Engineering a nanobody against a cyanobacterial DUF2808 protein

The target is a DUF2808 domain-containing protein from Cyanophyceae, and the sequence used here may represent a single domain. Its binding site consists of loops, including target residues V56 to E60, D89 to S92, F147, N148, W151 and R183 to F185. All structures and binding effects described here are computational estimates that only experiments could confirm.

Target sequence: MRFLPLLTLTLGVSSLSGLALTPSALSQQLPYPENSTFFTGEPPSLVSADTPDSSVGWPEPHYYFTLNLPASSKESLAKITIAPEMSGDPISFNLSKTQAFQGTSKSKGEDLTLQSVTQDKDTQLINVVFASPVPPGTTFTVVLQPFNNPWESGTYLFTVQAFPAAENPIGIDLGVGRFTFYRRF

Starting nanobody: QVQLVESGGGLVQAGGSLRLSCAASERIDSFLVMGWFRQAPGKEREFVAAIDISDGSTDYADSVKGRFTISRDNNKNTISLQMNSLKPEDTAVYYCAALLRKYDSSLRGYRWHWGQGTQVTVSS

Modelled complex:
Amino acid sequence: MRFLPLLTLTLGVSSLSGLALTPSALSQQLPYPENSTFFTGEPPSLVSADTPDSSVGWPEPHYYFTLNLPASSKESLAKITIAPEMSGDPISFNLSKTQAFQGTSKSKGEDLTLQSVTQDKDTQLINVVFASPVPPGTTFTVVLQPFNNPWESGTYLFTVQAFPAAENPIGIDLGVGRFTFYRRF
Amino acid sequence: QVQLVESGGGLVQAGGSLRLSCAASERIDSFLVMGWFRQAPGKEREFVAAIDISDGSTDYADSVKGRFTISRDNNKNTISLQMNSLKPEDTAVYYCAALLRKYDSSLRGYRWHWGQGTQVTVSS
Repeated sequence: MRFLPLLTLTLGVSSLSGLALTPSALSQQLPYPENSTFFTGEPPSLVSADTPDSSVGWPEPHYYFTLNLPASSKESLAKITIAPEMSGDPISFNLSKTQAFQGTSKSKGEDLTLQSVTQDKDTQLINVVFASPVPPGTTFTVVLQPFNNPWESGTYLFTVQAFPAAENPIGIDLGVGRFTFYRRF
Repeated sequence: QVQLVESGGGLVQAGGSLRLSCAASERIDSFLVMGWFRQAPGKEREFVAAIDISDGSTDYADSVKGRFTISRDNNKNTISLQMNSLKPEDTAVYYCAALLRKYDSSLRGYRWHWGQGTQVTVSS
């Protein structure tokens, strides 16, 4: 069979009482690979992202990212990614100090063992992989520890994604964590 | 190499006073910030007080406001912490810390330097 130099399809649009209004991004949306796993049921969420260490230059601050995987989720959570926006002063992380635990910073439960914590040199994306998948019905916190806060004051943004425990996981965007640093101690 | 040396720690009764000092091996104006942190056994290190070297502004932890005063002496390359109305909860190792103005490319930022600490014990 000759290859199709086209696009295909736009199929998903037609089944929706279609108007031929599909944007270019949807006109050739390829399906995910076979055996892809998504979060189903109620998706995970980013409950909060905060730090008590909000001063510029603060030494060894703790950045708390609290997530919830609802009991109604059909999948366990294997990995999160945290990607700093590359604006303002860069923030350098001591990845070996990364911790995770059940609960929140104010109500800490059992520790969660991490299999690995790595950072991509080009994108600065931090991959946090759990040794055991986090089960549905869990609120948990991942703590990143920079060497110090940036010296330039302002708001620093971190995009958070979560990945189900599967061979071919498809991540979900959980939104953006916001950290604001002030020139005061 | 930057060195910070604390002095003035010791044992004191509740309600008493102590004055800590920190001597720096560099001129004070080589730092962005200098200050005091403390750590009690089994607890996380916590902020106590800091002075911004560029404008002289000071900041304090809520638990010590009104009782502790940070000051500097540029001629002696020192900062001090006057601690009044001491409570048993103030018992900790107190560390002098300073953020050096020199950019550190390995951190992509500025490096903190720390003293060895001085013990403060407040008995009831």

Residues are numbered sequentially along each chain, without an antibody numbering scheme. The nanobody binds through its framework and its three complementarity-determining regions (CDRs). Each design adds substitutions to the baseline, the best sequence so far, and is compared with it.

The first design combines L32I in CDR1 with L107T in CDR3 and is predicted to diminish binding. Originally, L32 rests against target W151, while L107 touches target F147 and makes a backbone hydrogen bond to target S92. Neither replacement keeps a steady contact, and the nanobody shifts position. Both new side chains branch close to the backbone, which may spoil the fit, but their effects cannot be separated. The starting sequence remains the baseline.

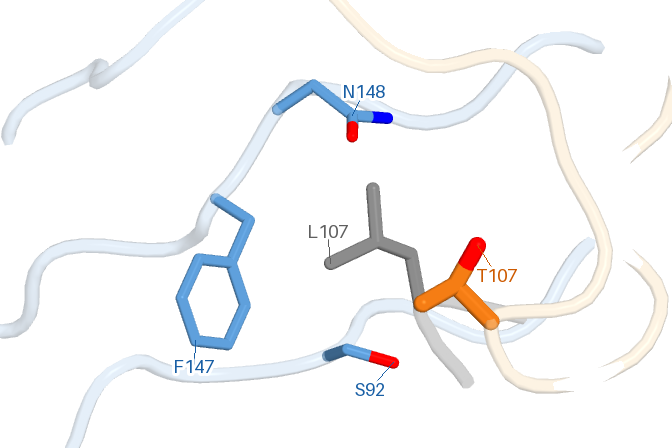
L107T near target S92, F147 and N148, with the old side chain in gray, the new one in orange and target residues in blue. The close-ups each come from a single predicted structure, whose polar contacts are dashed; the text counts only contacts that most of the models share.

Y110R, in CDR3, is predicted to boost binding. The tyrosine lies against target W151 and hydrogen-bonds through its backbone to target N148. Arginine trades these contacts for a salt bridge with target D89. Nearby, nanobody Y103 gains a hydrogen bond to D89 and contact with target P90, which nanobody R108 releases. Pairing a long, positive side chain with the aspartate probably outweighs the losses. This design becomes the baseline.

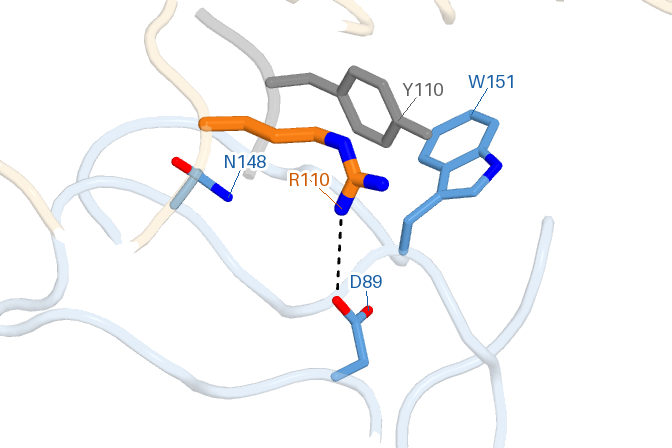
Y110R with target D89, N148 and W151.

Another CDR3 substitution, L99K, is predicted to diminish binding sharply. Leucine packs against target W151, whereas lysine yields no reliable model of the complex. Burying a charge in a hydrophobic contact is a plausible cause, and L99 stays.

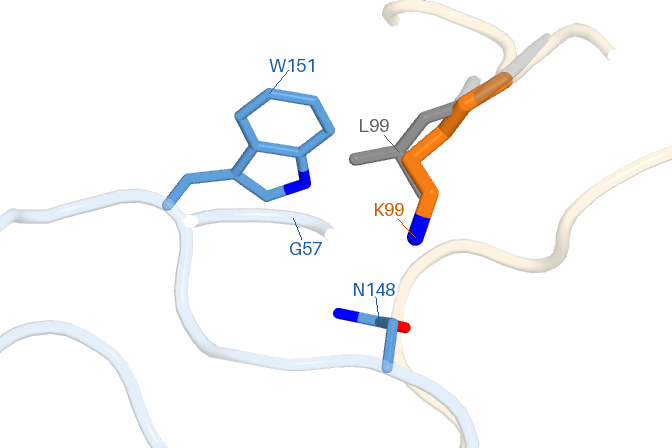
L99K with target G57, N148 and W151.

Together, D52W in CDR2 and L107I are predicted to boost binding. The aspartate touches target W151 and forms a salt bridge with target R183. Tryptophan gives up that charge pair but spreads across target V56, W151, R183, R184 and F185, a surface suited to a broad aromatic ring. Isoleucine preserves the contacts of L107, and hydrogen bonds appear from nanobody D59 and R108 to the target's F185 backbone and Q124, respectively. The wider packing suggests a role for W52, although neither substitution is tested alone. Both join the baseline.

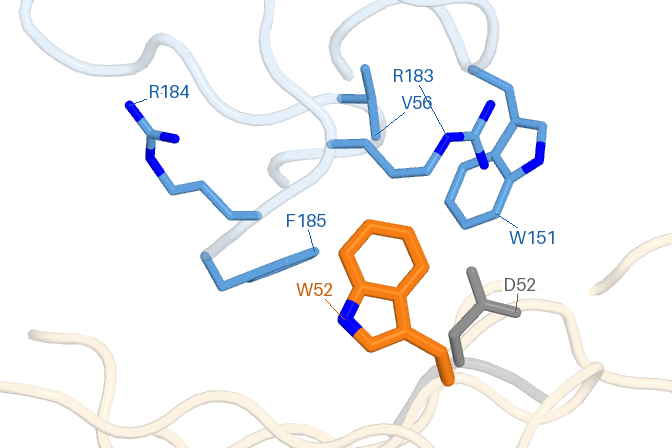
D52W with target V56, W151, R183, R184 and F185.

Pairing D59N in CDR2 with Y103F in CDR3 is predicted to diminish binding. Asparagine retains the aspartate's packing and hydrogen bond with target F185 and also touches target R184. Phenylalanine packs against target P90, which the tyrosine only grazes in this baseline. These contacts do not explain the decline, though the lost charge or lost hydroxyl could matter. Neither substitution is kept.

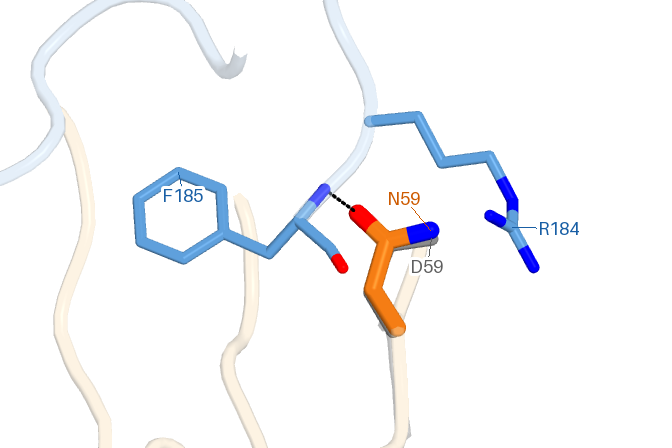
D59N with target R184 and F185.

The next design carries I107V and the reversion R110Y, and it is predicted to diminish binding. Valine keeps the contacts with target S92 and F147. Tyrosine returns to target W151, nanobody R108 returns to target P90, and the salt bridge with target D89 disappears. This agrees with the earlier preference for arginine, though the smaller valine may also contribute. The baseline stands.

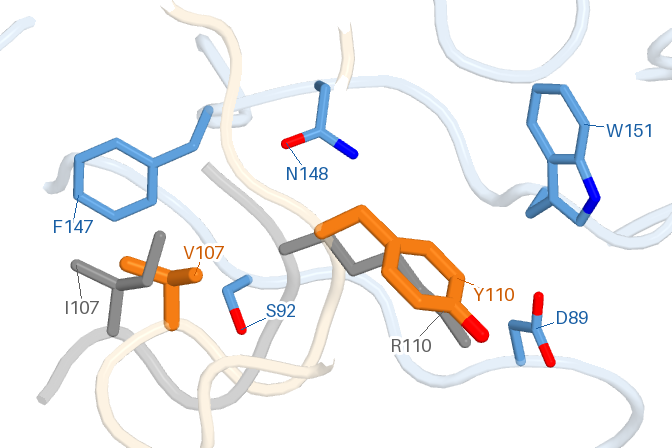
I107V and R110Y with target D89, S92, F147, N148 and W151.

On its own, D59S is predicted to diminish binding. Aspartate packs against target F185 and hydrogen-bonds to its backbone, while serine scarcely touches it. Nanobody R108 also loses its hydrogen bond to target Q124. Serine is probably too short to take over the aspartate's role, so D59 is retained.

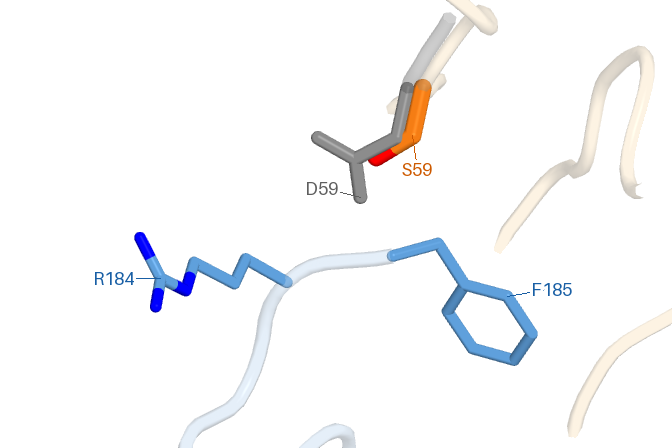
D59S with target R184 and F185.

The combination of L99I and R110V is predicted to diminish binding greatly. Isoleucine still meets target W151, and valine joins it there in place of the salt bridge to target D89. Nanobody W112 loses contact with target N148, while R108 regains target P90. Removing the charge pair is a likely cost, but altered branching at position 99 may share the blame. Both substitutions are discarded.

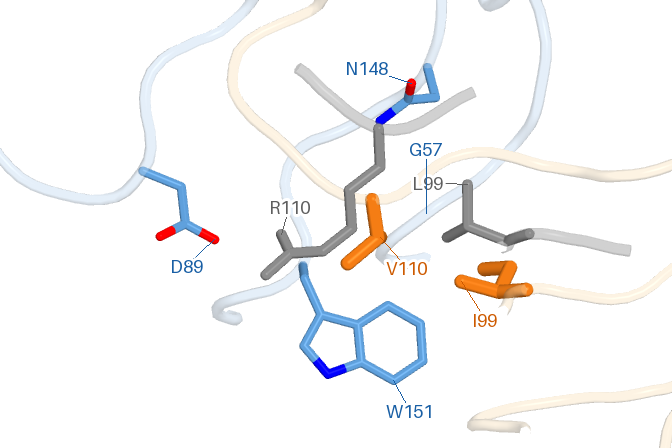
L99I and R110V with target G57, D89, N148 and W151.

Y103K is predicted to diminish binding by a wide margin. In place of tyrosine's light contact with target P90, lysine forms a salt bridge with target D89, while nanobody W52 loses contact with target R184. A new salt bridge thus need not help, perhaps because nanobody R110 already pairs with that aspartate. Y103 stays.

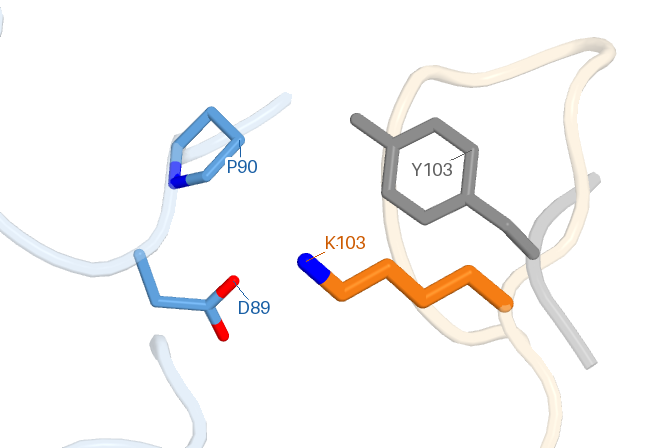
Y103K with target D89 and P90.

At the same position, Y103H is predicted to diminish binding markedly. Histidine makes no steady target contact, and nanobody F37 and W112 lose their packing on target W58 and N148, respectively. Since every replacement of Y103 occurs in a poorer design, its ring and hydroxyl may support the CDR3 arrangement more than its slight contact suggests. The baseline is unchanged.

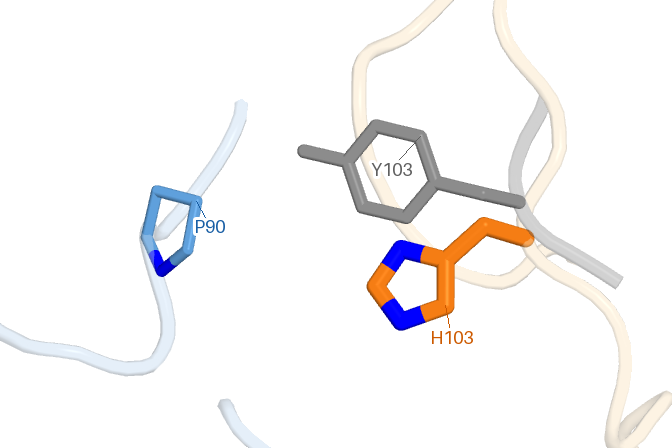
Y103H with target P90.

In CDR1, L32R is predicted to diminish binding substantially. Arginine touches target W151 just as leucine does, but nanobody V33 loses that tryptophan and nanobody W52 loses target R184. The long, charged side chain may disturb neighboring packing, and it is not adopted.

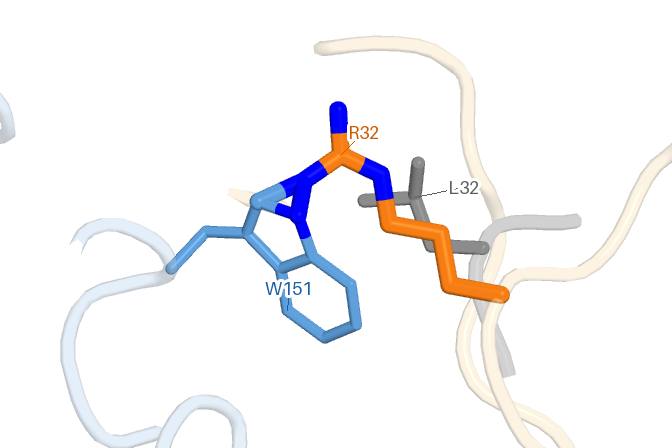
L32R with target W151.

An aromatic substitution there, L32Y, is also predicted to diminish binding steeply. Contact with target W151 persists, so the contacts offer no explanation, although the ring may be too bulky. Leucine remains.

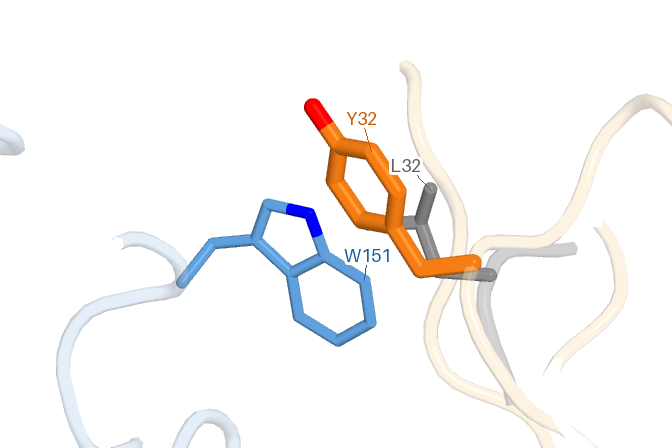
L32Y with target W151.

L32M is predicted to diminish binding, though less severely than arginine or tyrosine. Methionine likewise keeps contact with target W151. Taken together, the variants suggest that this position depends on leucine's particular shape as well as its hydrophobicity, and the baseline keeps L32.

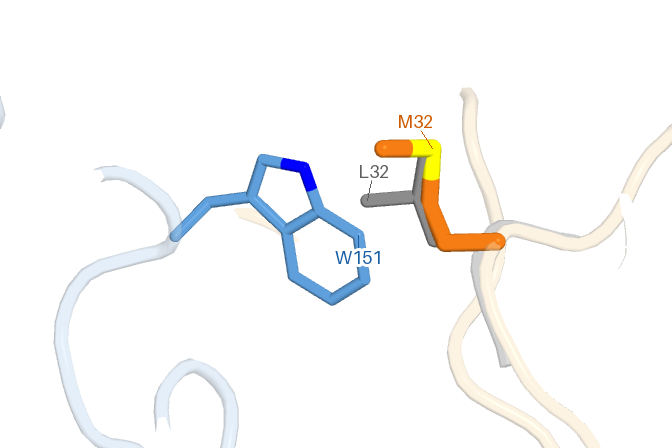
L32M with target W151.

Next door, V33F is predicted to diminish binding drastically. Valine packs against target W151 and F185, but with phenylalanine the complex cannot be modelled with confidence. There may be too little room for another ring, so V33 is retained.

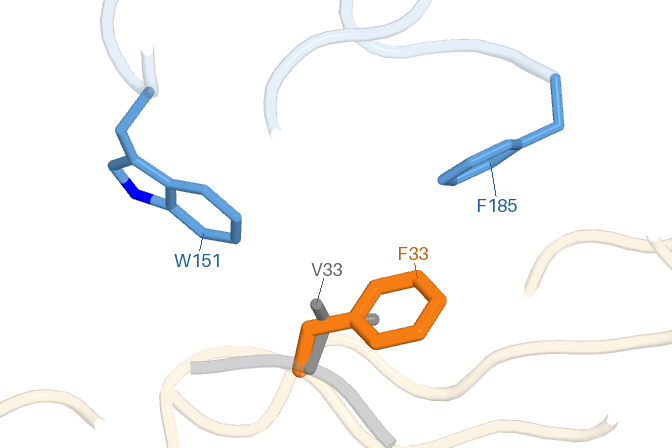
V33F with target W151 and F185.

G109Q, in CDR3, is predicted to boost binding. Glycine only brushes target S92, whereas glutamine packs against it and hydrogen-bonds to the backbone of target P90. A polar side chain probably suits the exposed backbone of this loop well enough to offset the lost hydrogen bond between nanobody R108 and target Q124. The substitution enters the baseline.

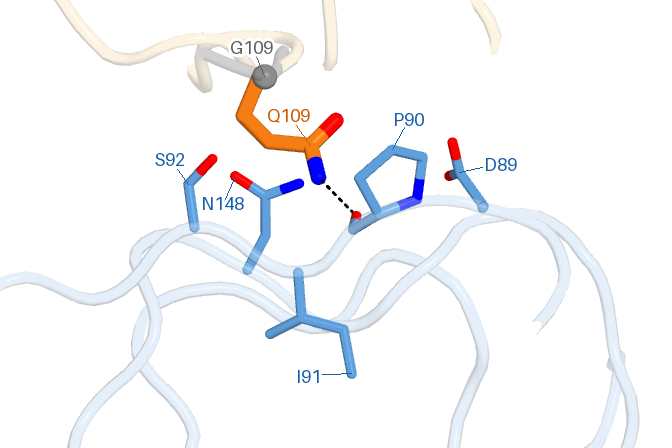
G109Q with target D89, P90, I91, S92 and N148.

The best design therefore carries D52W, L107I, G109Q and Y110R. It is predicted to bind far better than the starting nanobody, and its interface is modelled with confidence.

Final nanobody: QVQLVESGGGLVQAGGSLRLSCAASERIDSFLVMGWFRQAPGKEREFVAAIWISDGSTDYADSVKGRFTISRDNNKNTISLQMNSLKPEDTAVYYCAALLRKYDSSIRQRRWHWGQGTQVTVSS

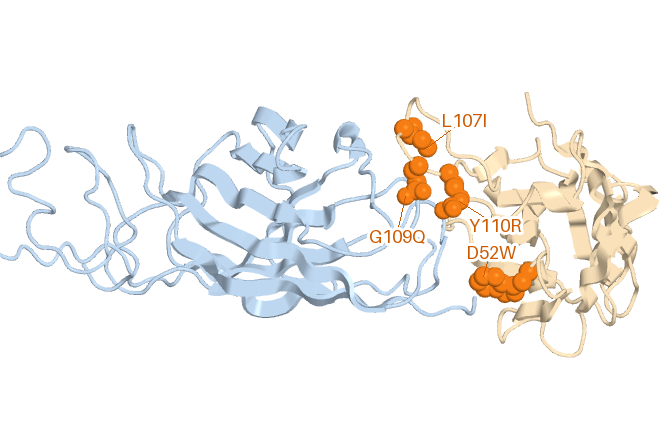
The final complex, with the target in pale blue, the nanobody in pale orange and side chains that differ from the start as orange spheres.

For this target, the predictions favor compact hydrophobic side chains against W151, supplied by nanobody L32, V33 and L99. They also favor the design with a broad W52 spanning the target's W151 and R183 to F185, alongside nanobody D59 at the F185 backbone. In the final model, nanobody S54 and D55 give target R183 polar partners. Nanobody F37, F47, W112 and W114 cover the target's G57 to P59 stretch, and nanobody R45 pairs with target E60, although these positions were not varied.

Around the target's D89 to S92 loop, the predictions favor a positive R110, a polar Q109 and a retained Y103 on the nanobody, with a hydrophobic I107 against target F147. They disfavor extra bulk or positive charge at nanobody position 32, a large ring at 33, lysine at 99, a shortened side chain at 59, and lysine or histidine at 103.